# Editing an antibody Fv against a Labrys DUF3572 family protein

A lone tryptophan sat in the C-terminal loop of the target, a DUF3572 family protein from Labrys. The rest of the site was mostly helical, with alanines, leucines and a proline among acidic and polar residues. Structures and outcomes alike were predicted by computation, and no binding was measured.

Target sequence: MFRQTAGQAAQKQRAEEIATSALGFIAADEDRLNGFFTATGLSPDEIRSAAAKPGFLASVLQHVLSDEESAASFAAENGLSPEDLQRTAFQLGIRWD

Starting Fv: VH: EVQLVESGGGLVQPGGSLRLSCAASGFFFYLSKMNWVRQAPGKGLEWVGQIDNPRRKGTTHYAESVKGRFTISRDDSKNSLYLQMNSLKTEDTAVYYCARESNSTKIKLVYWGQGTTVTVSS VL: DIVMTQTPLSLSVTPGQPASISCKSSQSLLDSDGHTLLNWVLQKPGQSPQRLIYEVSNRASGVPDRFSGSGSGTDFTLKISRVEAEDVGVYYCMQSLDHLTFGQGTKLEIK

The two are predicted to dock like this:
Amino acid sequence: MFRQTAGQAAQKQRAEEIATSALGFIAADEDRLNGFFTATGLSPDEIRSAAAKPGFLASVLQHVLSDEESAASFAAENGLSPEDLQRTAFQLGIRWD
Amino acid sequence: EVQLVESGGGLVQPGGSLRLSCAASGFFFYLSKMNWVRQAPGKGLEWVGQIDNPRRKGTTHYAESVKGRFTISRDDSKNSLYLQMNSLKTEDTAVYYCARESNSTKIKLVYWGQGTTVTVSS
Amino acid sequence: DIVMTQTPLSLSVTPGQPASISCKSSQSLLDSDGHTLLNWVLQKPGQSPQRLIYEVSNRASGVPDRFSGSGSGTDFTLKISRVEAEDVGVYYCMQSLDHLTFGQGTKLEIK
Repeated sequence: MFRQTAGQAAQKQRAEEIATSALGFIAADEDRLNGFFTATGLSPDEIRSAAAKPGFLASVLQHVLSDEESAASFAAENGLSPEDLQRTAFQLGIRWD
Repeated sequence: EVQLVESGGGLVQPGGSLRLSCAASGFFFYLSKMNWVRQAPGKGLEWVGQIDNPRRKGTTHYAESVKGRFTISRDDSKNSLYLQMNSLKTEDTAVYYCARESNSTKIKLVYWGQGTTVTVSS
Repeated sequence: DIVMTQTPLSLSVTPGQPASISCKSSQSLLDSDGHTLLNWVLQKPGQSPQRLIYEVSNRASGVPDRFSGSGSGTDFTLKISRVEAEDVGVYYCMQSLDHLTFGQGTKLEIK
């Protein structure tokens, strides 16, 4: 069905790197970090156990991309277009429906 | 920069069908409410319908003049908006525009495409 | 549906003179975020509609400061302080609170 190639594996690795950048983006700003805790219901104490679960990075990126101002700031900081971020989200299993 | 490019217009006979597309770029399409607006020759702008973003279940609304004949859909993976037009009438002759409503709590803007022409004629 | 009523429907202006267009909505255009969603759109001859004013009084990017918008409640006004030849076209007020609905348009011409 899909091109399961070295190129596709590299794209997935790049998507995971972008999602890791989303965690840094949140962590670098106190208001963003508090917003993340509020949105997820997590406390700082719970973040290590949450991070051990599959799909955590995807959920962080999904949080960043759920707000237009946040998504635009993240895209600008990482030199990414809105289309690049949407593609990354799909590669990580994020769906909008 | 925000771009909206309509396509699929053309000449069609009454009772026929046509599908319009709007290719979107430069913004987060999945966050936007999208609209179709038309303008008959020599007339003003007329709203045709809208589709909400997928987080609001993609609910559609239509003007009475097209209800039951036109269907709006979106493909957020392709950043594309569609208008399926069935049972076309001569009064459906118009330039069709797609229009984006931004989803921001700070700035509320409406962006316009360039339009595609639909002519319904025998 | 929110009805938008625009006057006048036609306007002929000597270059350098002011112009004013009125728009009335059938209900308040205030949204839950505190924005009043009244827009002005200009359609120049042979072109697609373009943004002119958003949220009552804010000029879109590239719009000269001779254009100003004002109003509150259900009464809104677009003013051009000194009309220039490039200002010809049809001006629409448009609400974006509940769908998009439009005034009838005001055709601006130069004498």

H: and L: mark the binder's heavy and light chains, and target residues have no prefix. Numbering runs sequentially along each chain, not by an antibody scheme. Each mutant was built from and compared with the baseline, the best design so far.

## 1. H:R55Y

H:R55Y ranked far worse than the starting design. In CDR-H2, the arginine had hydrogen-bonded to the backbone of S66, whereas the mutant could not be placed reliably on the target. A rigid, neutral ring may have been a poor substitute for a flexible cation near this acidic surface.

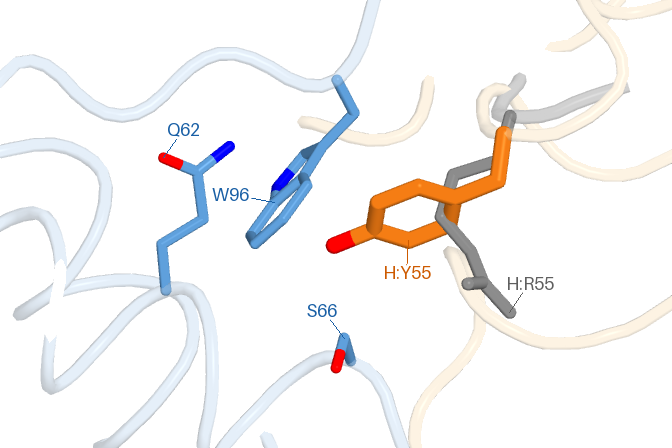
H:R55Y near target Q62, S66 and W96, with the old side chain gray, the new one orange and target residues blue. The close-ups each come from a single predicted structure, whose polar contacts are dashed; a bond that most other predictions lack is treated as absent in the text.

## 2. H:F28Y + H:Y30I

H:F28Y + H:Y30I gave a large predicted loss. In CDR-H1, H:F28 had rested against A71, A72, P82 and L85, while H:Y30 had contacted L65, Q86 and W96 and hydrogen-bonded to the L65 backbone. No dependable pose remained. Either adding a hydroxyl at a nonpolar patch or removing the tyrosine could have been responsible.

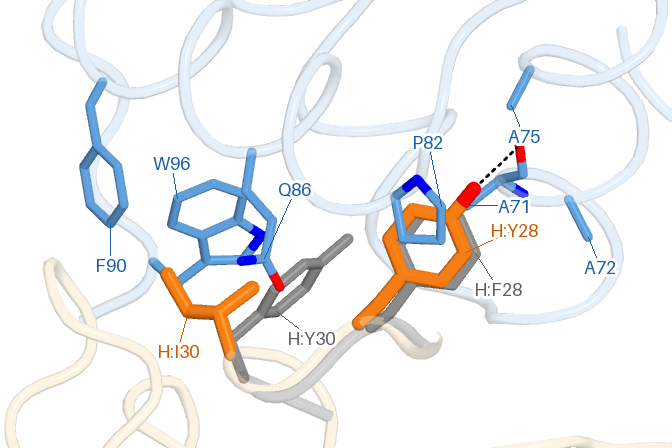
H:F28Y + H:Y30I with target A71, A72, P82, Q86 and W96.

## 3. H:F29Q + H:R55G

Computed binding went down sharply with H:F29Q + H:R55G. H:F29 had only grazed Q86, and H:R55 had bonded to the S66 backbone. Glycine removed a positive charge and may have loosened CDR-H2, but the mutant's placement was uncertain and neither edit could be singled out.

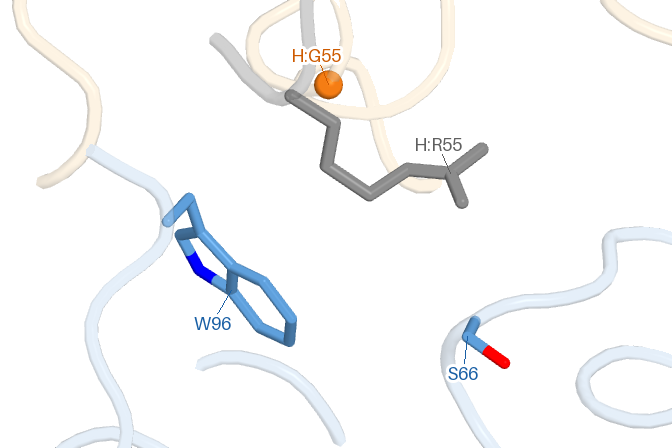
H:R55G laid onto the baseline pose, beside target S66 and W96.

## 4. H:P54G

H:P54G was predicted to be strongly deleterious. The CDR-H2 proline had lain against W96, and with glycine the complex was poorly defined. Proline offers a nonpolar ring and restricts the backbone, so the edit may have cost both contact surface and loop shape.

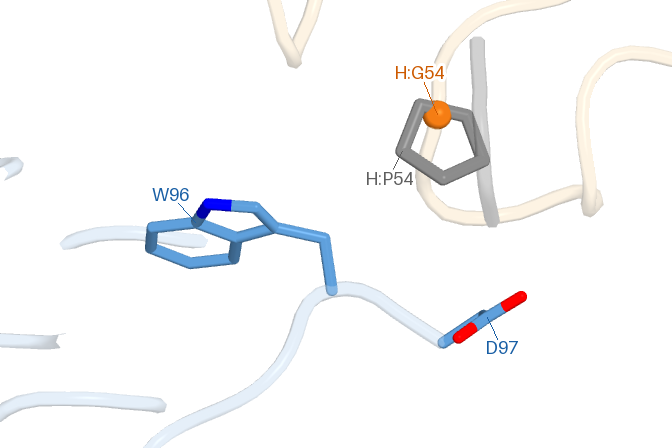
H:P54G beside target W96 and D97.

## 5. H:N103D + H:K106A

The CDR-H3 pair H:N103D + H:K106A was expected to reduce affinity greatly. The H:N103 backbone had hydrogen-bonded to E68, and H:K106 had brushed E69; the mutant had no trustworthy pose. Both edits made the loop more negative beside two glutamates, suggesting charge repulsion.

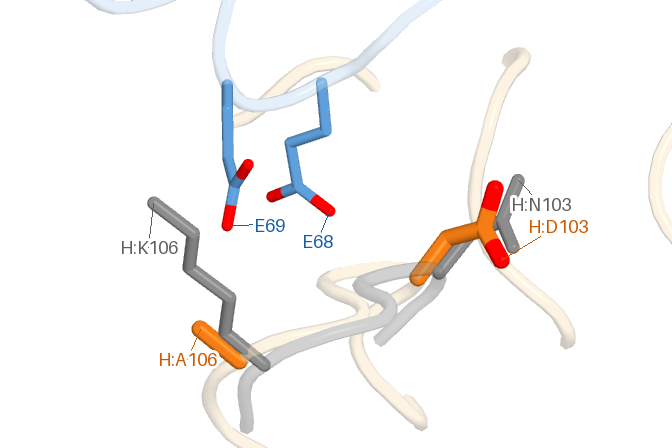
H:N103D + H:K106A with target E68 and E69.

## 6. H:F27P + H:F28M

H:F27P + H:F28M ranked far below the baseline. H:F27 had made only glancing contact with P82, E83 and Q86, while H:F28 had covered the nonpolar patch around A71. New contacts could not be assigned. Proline may have distorted CDR-H1, or flexible methionine may have fitted less well than a flat ring.

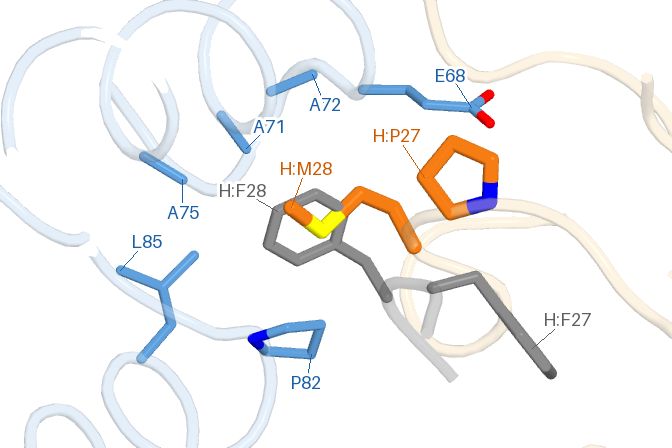
H:F27P + H:F28M near target A71, A72, P82 and L85.

## 7. H:F28L + H:T105S

A large predicted loss followed H:F28L + H:T105S. Leucine replaced the ring that had met A71, A72, P82 and L85, and serine trimmed a CDR-H3 residue that had scarcely reached E69. The mutant did not dock convincingly. The old contacts made H:F28L the likelier cause, though this pair could not establish that.

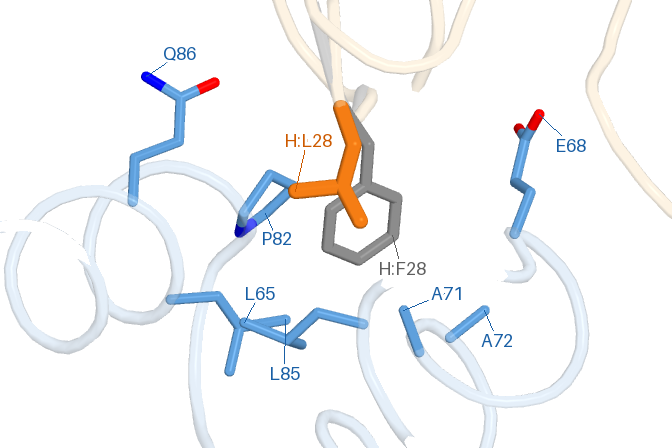
H:F28L among target A71, A72, P82 and L85.

## 8. H:Y30F

With H:Y30F, computed binding fell steeply. The edit kept the ring that had contacted L65, Q86 and W96 and removed only the hydroxyl bonded to the L65 backbone, yet no reliable pose emerged. This suggested that the position needed a hydrogen-bond donor as well as aromatic surface.

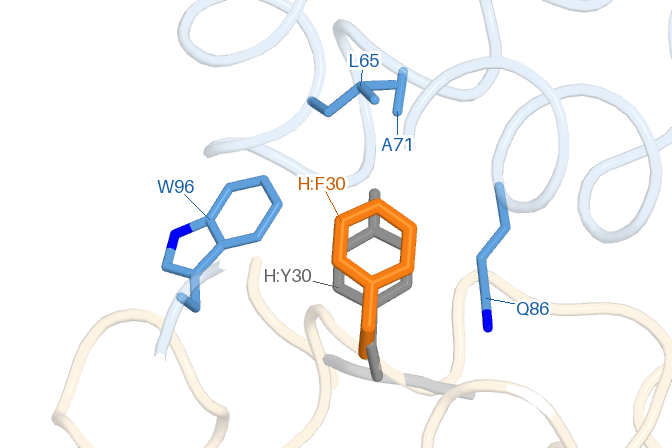
H:Y30F with target L65, A71, Q86 and W96.

## 9. H:Y30F + H:R55K

H:Y30F + H:R55K was predicted to be highly deleterious. The original side chains had bonded to the backbones of L65 and S66, respectively, and the mutant's position was unresolved. Since H:Y30F alone had caused a large predicted loss, the pair said little about lysine.

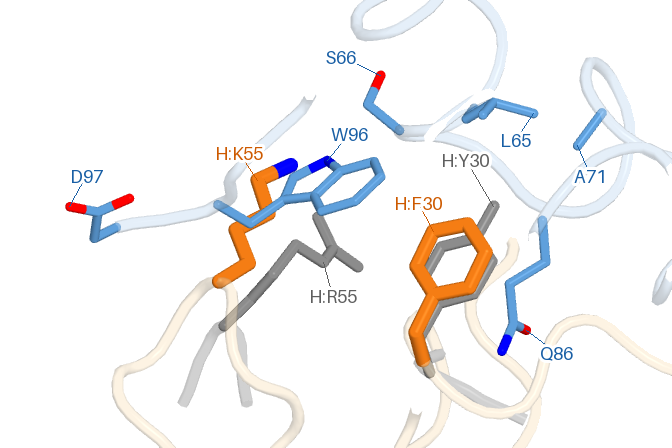
H:Y30F + H:R55K near target L65, S66, Q86 and W96.

## 10. H:R55W

H:R55W ranked much worse. The arginine that had reached the S66 backbone became a bulky indole, and the Fv had no well-defined placement. Together with H:R55Y, this suggested that large neutral aromatics did not suit the position, whether through shape or lost charge.

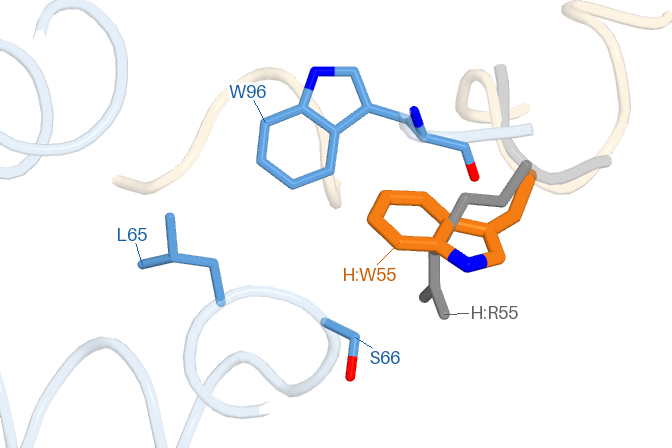
H:R55W beside target L65, S66 and W96.

## 11. H:F28L

On its own, H:F28L was expected to reduce affinity severely. Packing against A71, A72, P82 and L85 gave way to an uncertain pose, so this edit was sufficient to account for mutant 7. Hydrophobicity alone seemed inadequate, perhaps because leucine could not span the patch as the phenyl ring had.

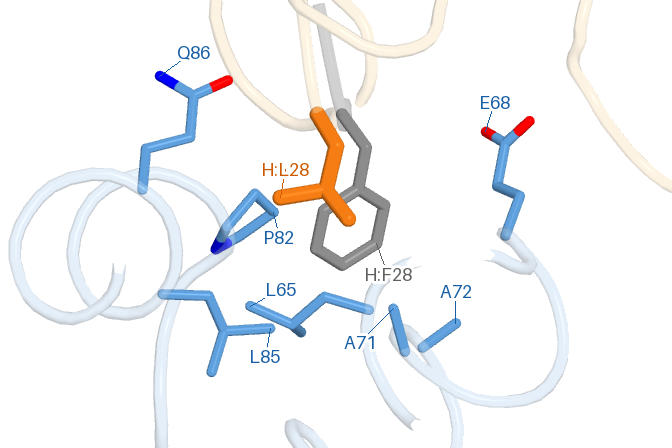
H:F28L with target L65, A71, A72, P82 and L85.

## 12. H:F27K + H:Y30D

H:F27K + H:Y30D brought a heavy predicted loss, leaving the starting design as the baseline. H:F27 had been peripheral, whereas H:Y30 had sat against L65, Q86 and W96. The mutant yielded no credible pose. Aspartate, lacking both a ring and a donor for the L65 backbone, was a plausible cause, though the lysine may have contributed.

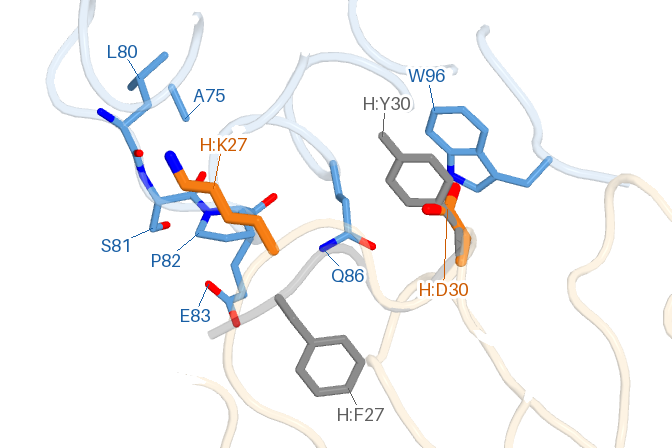
H:F27K + H:Y30D laid onto the baseline pose, near target P82, E83, Q86 and W96.

## 13. H:N103S

H:N103S ranked better and became the baseline. Serine kept the backbone hydrogen bond to E68 and added another through its side chain. Elsewhere, the H:S104 backbone gained a bond to E68, and H:P54 came against D97. The short hydroxyl side chain probably helped CDR-H3 gather donors around the glutamate's carboxylate.

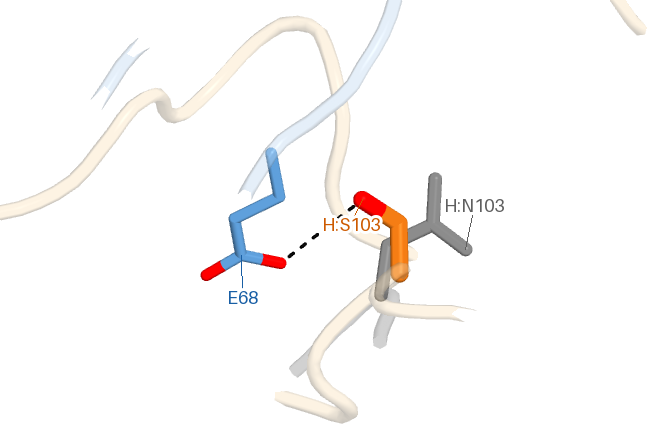
H:N103S beside target E68.

## 14. H:S102T + H:L109E

Computed binding went up with H:S102T + H:L109E, and both edits joined H:N103S in the baseline. Threonine, like the serine before it, only skimmed E68, and neither H:L109 nor H:E109 touched the target consistently. The contacts did not explain the gain, and the two CDR-H3 edits were not tested separately.

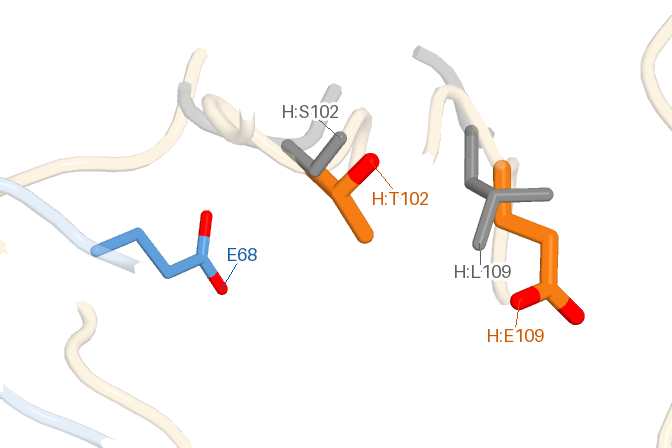
H:S102T + H:L109E with target E68.

## 15. H:P54I

H:P54I ranked far worse than the updated baseline. Proline had rested on W96 in that design, and isoleucine reached both W96 and D97, so lost contact was not the explanation. As with H:P54G, the result suggested that proline's restraint of the CDR-H2 backbone mattered.

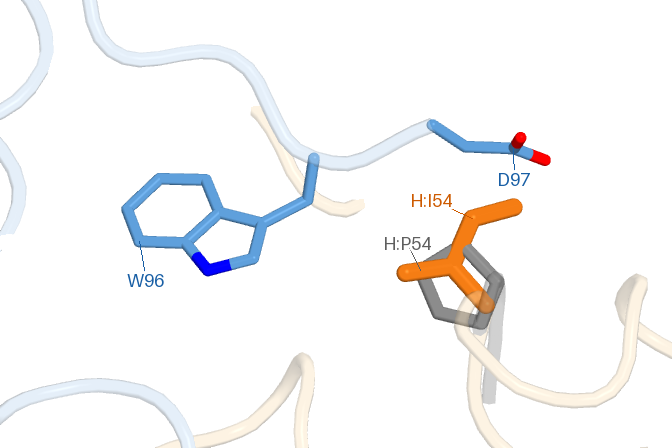
H:P54I beside target W96 and D97.

## 16. H:L31Q

H:L31Q was predicted to be markedly deleterious. In the baseline, this CDR-H1 leucine had lain along S66, D67 and E68, but the glutamine mutant could not be positioned with confidence. Even polar residues present carbon surface for packing, which leucine may have covered better than an amide could.

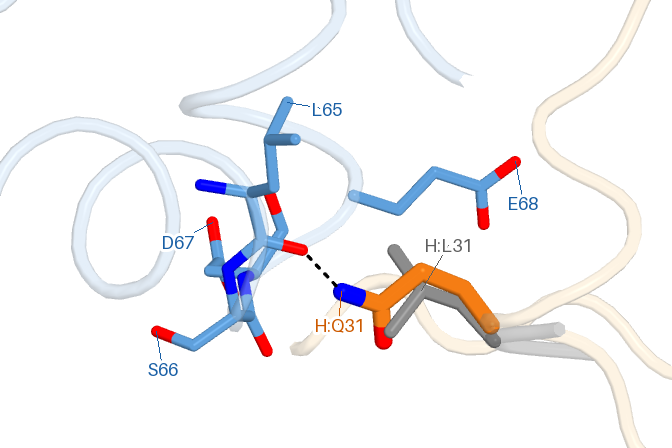
H:L31Q near target L65, S66, D67 and E68.

## 17. H:L31Y

Computed binding dropped a long way with H:L31Y, and the baseline stood. Leucine's contacts with S66, D67 and E68 were replaced by an ill-defined complex. Tyrosine may have been too large, and like glutamine it brought a polar group where a compact nonpolar side chain had fitted.

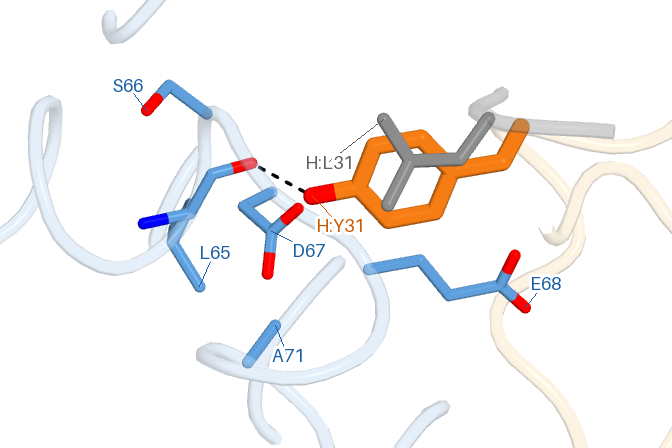
H:L31Y with target S66, D67, E68 and A71.

## 18. H:Y30W + H:R55K

H:Y30W + H:R55K was expected to enhance affinity, and both edits were kept. Tryptophan preserved the hydrogen bond to the L65 backbone and the packing against L65, Q86 and W96. Lysine lost arginine's bond and only grazed S66. Framework residue H:D76 gained contact with W96, while H:F28 lost its contact with L85.

The indole NH presumably supplied the donor that phenylalanine lacked. Neither edit was tried alone, so the gain belonged to the pair, but the bond to S66 was evidently dispensable in this setting.

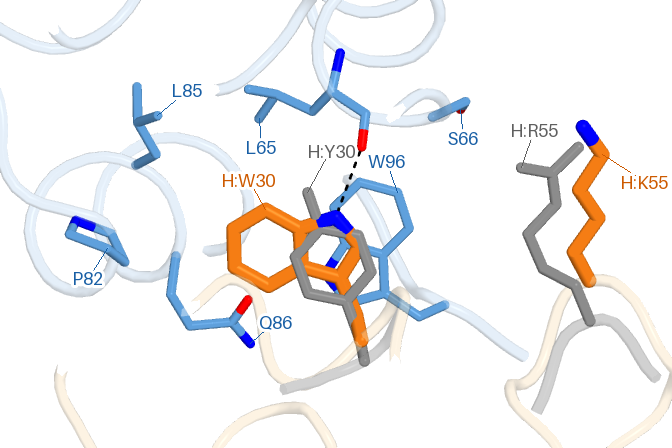
H:Y30W + H:R55K among target L65, S66, Q86 and W96.

## Final design and what the target favored

The best design was mutant 18, carrying H:Y30W + H:R55K + H:S102T + H:N103S + H:L109E. It ranked far better than the start, and its interface was predicted with moderate confidence.

Final Fv: VH: EVQLVESGGGLVQPGGSLRLSCAASGFFFWLSKMNWVRQAPGKGLEWVGQIDNPKRKGTTHYAESVKGRFTISRDDSKNSLYLQMNSLKTEDTAVYYCARETSSTKIKEVYWGQGTTVTVSS VL: DIVMTQTPLSLSVTPGQPASISCKSSQSLLDSDGHTLLNWVLQKPGQSPQRLIYEVSNRASGVPDRFSGSGSGTDFTLKISRVEAEDVGVYYCMQSLDHLTFGQGTKLEIK

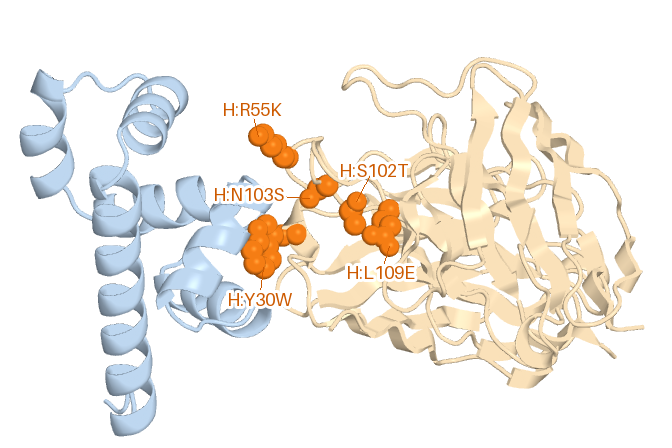
The final complex, with the target pale blue, the binder pale orange and side chains that differ from the start as orange spheres.

The heavy chain carried the modelled interface. In CDR-H1, the predictions favored phenylalanine at H:28 over A71, A72 and P82, an aromatic donor at H:30 reaching the L65 backbone beside W96, and leucine at H:31 along S66 to E68. In CDR-H2, they favored proline at H:54 against W96 and a flexible cation at H:55.

The glutamates were best met by positive charge and small donors: H:R100 formed a salt bridge with E68, H:S103 bonded to E68, and H:S104 bonded to E69. Backbone bonds from H:G26 to E83 and from H:D76 to Q86 completed the interface, although among these five positions only H:103 was varied.

The predictions argued against replacing the ring at H:28, removing the donor at H:30, putting polar or bulky groups at H:31, giving up proline at H:54 or placing aromatics at H:55. More tentatively, they disfavored making CDR-H3 more negative right beside E68 and E69.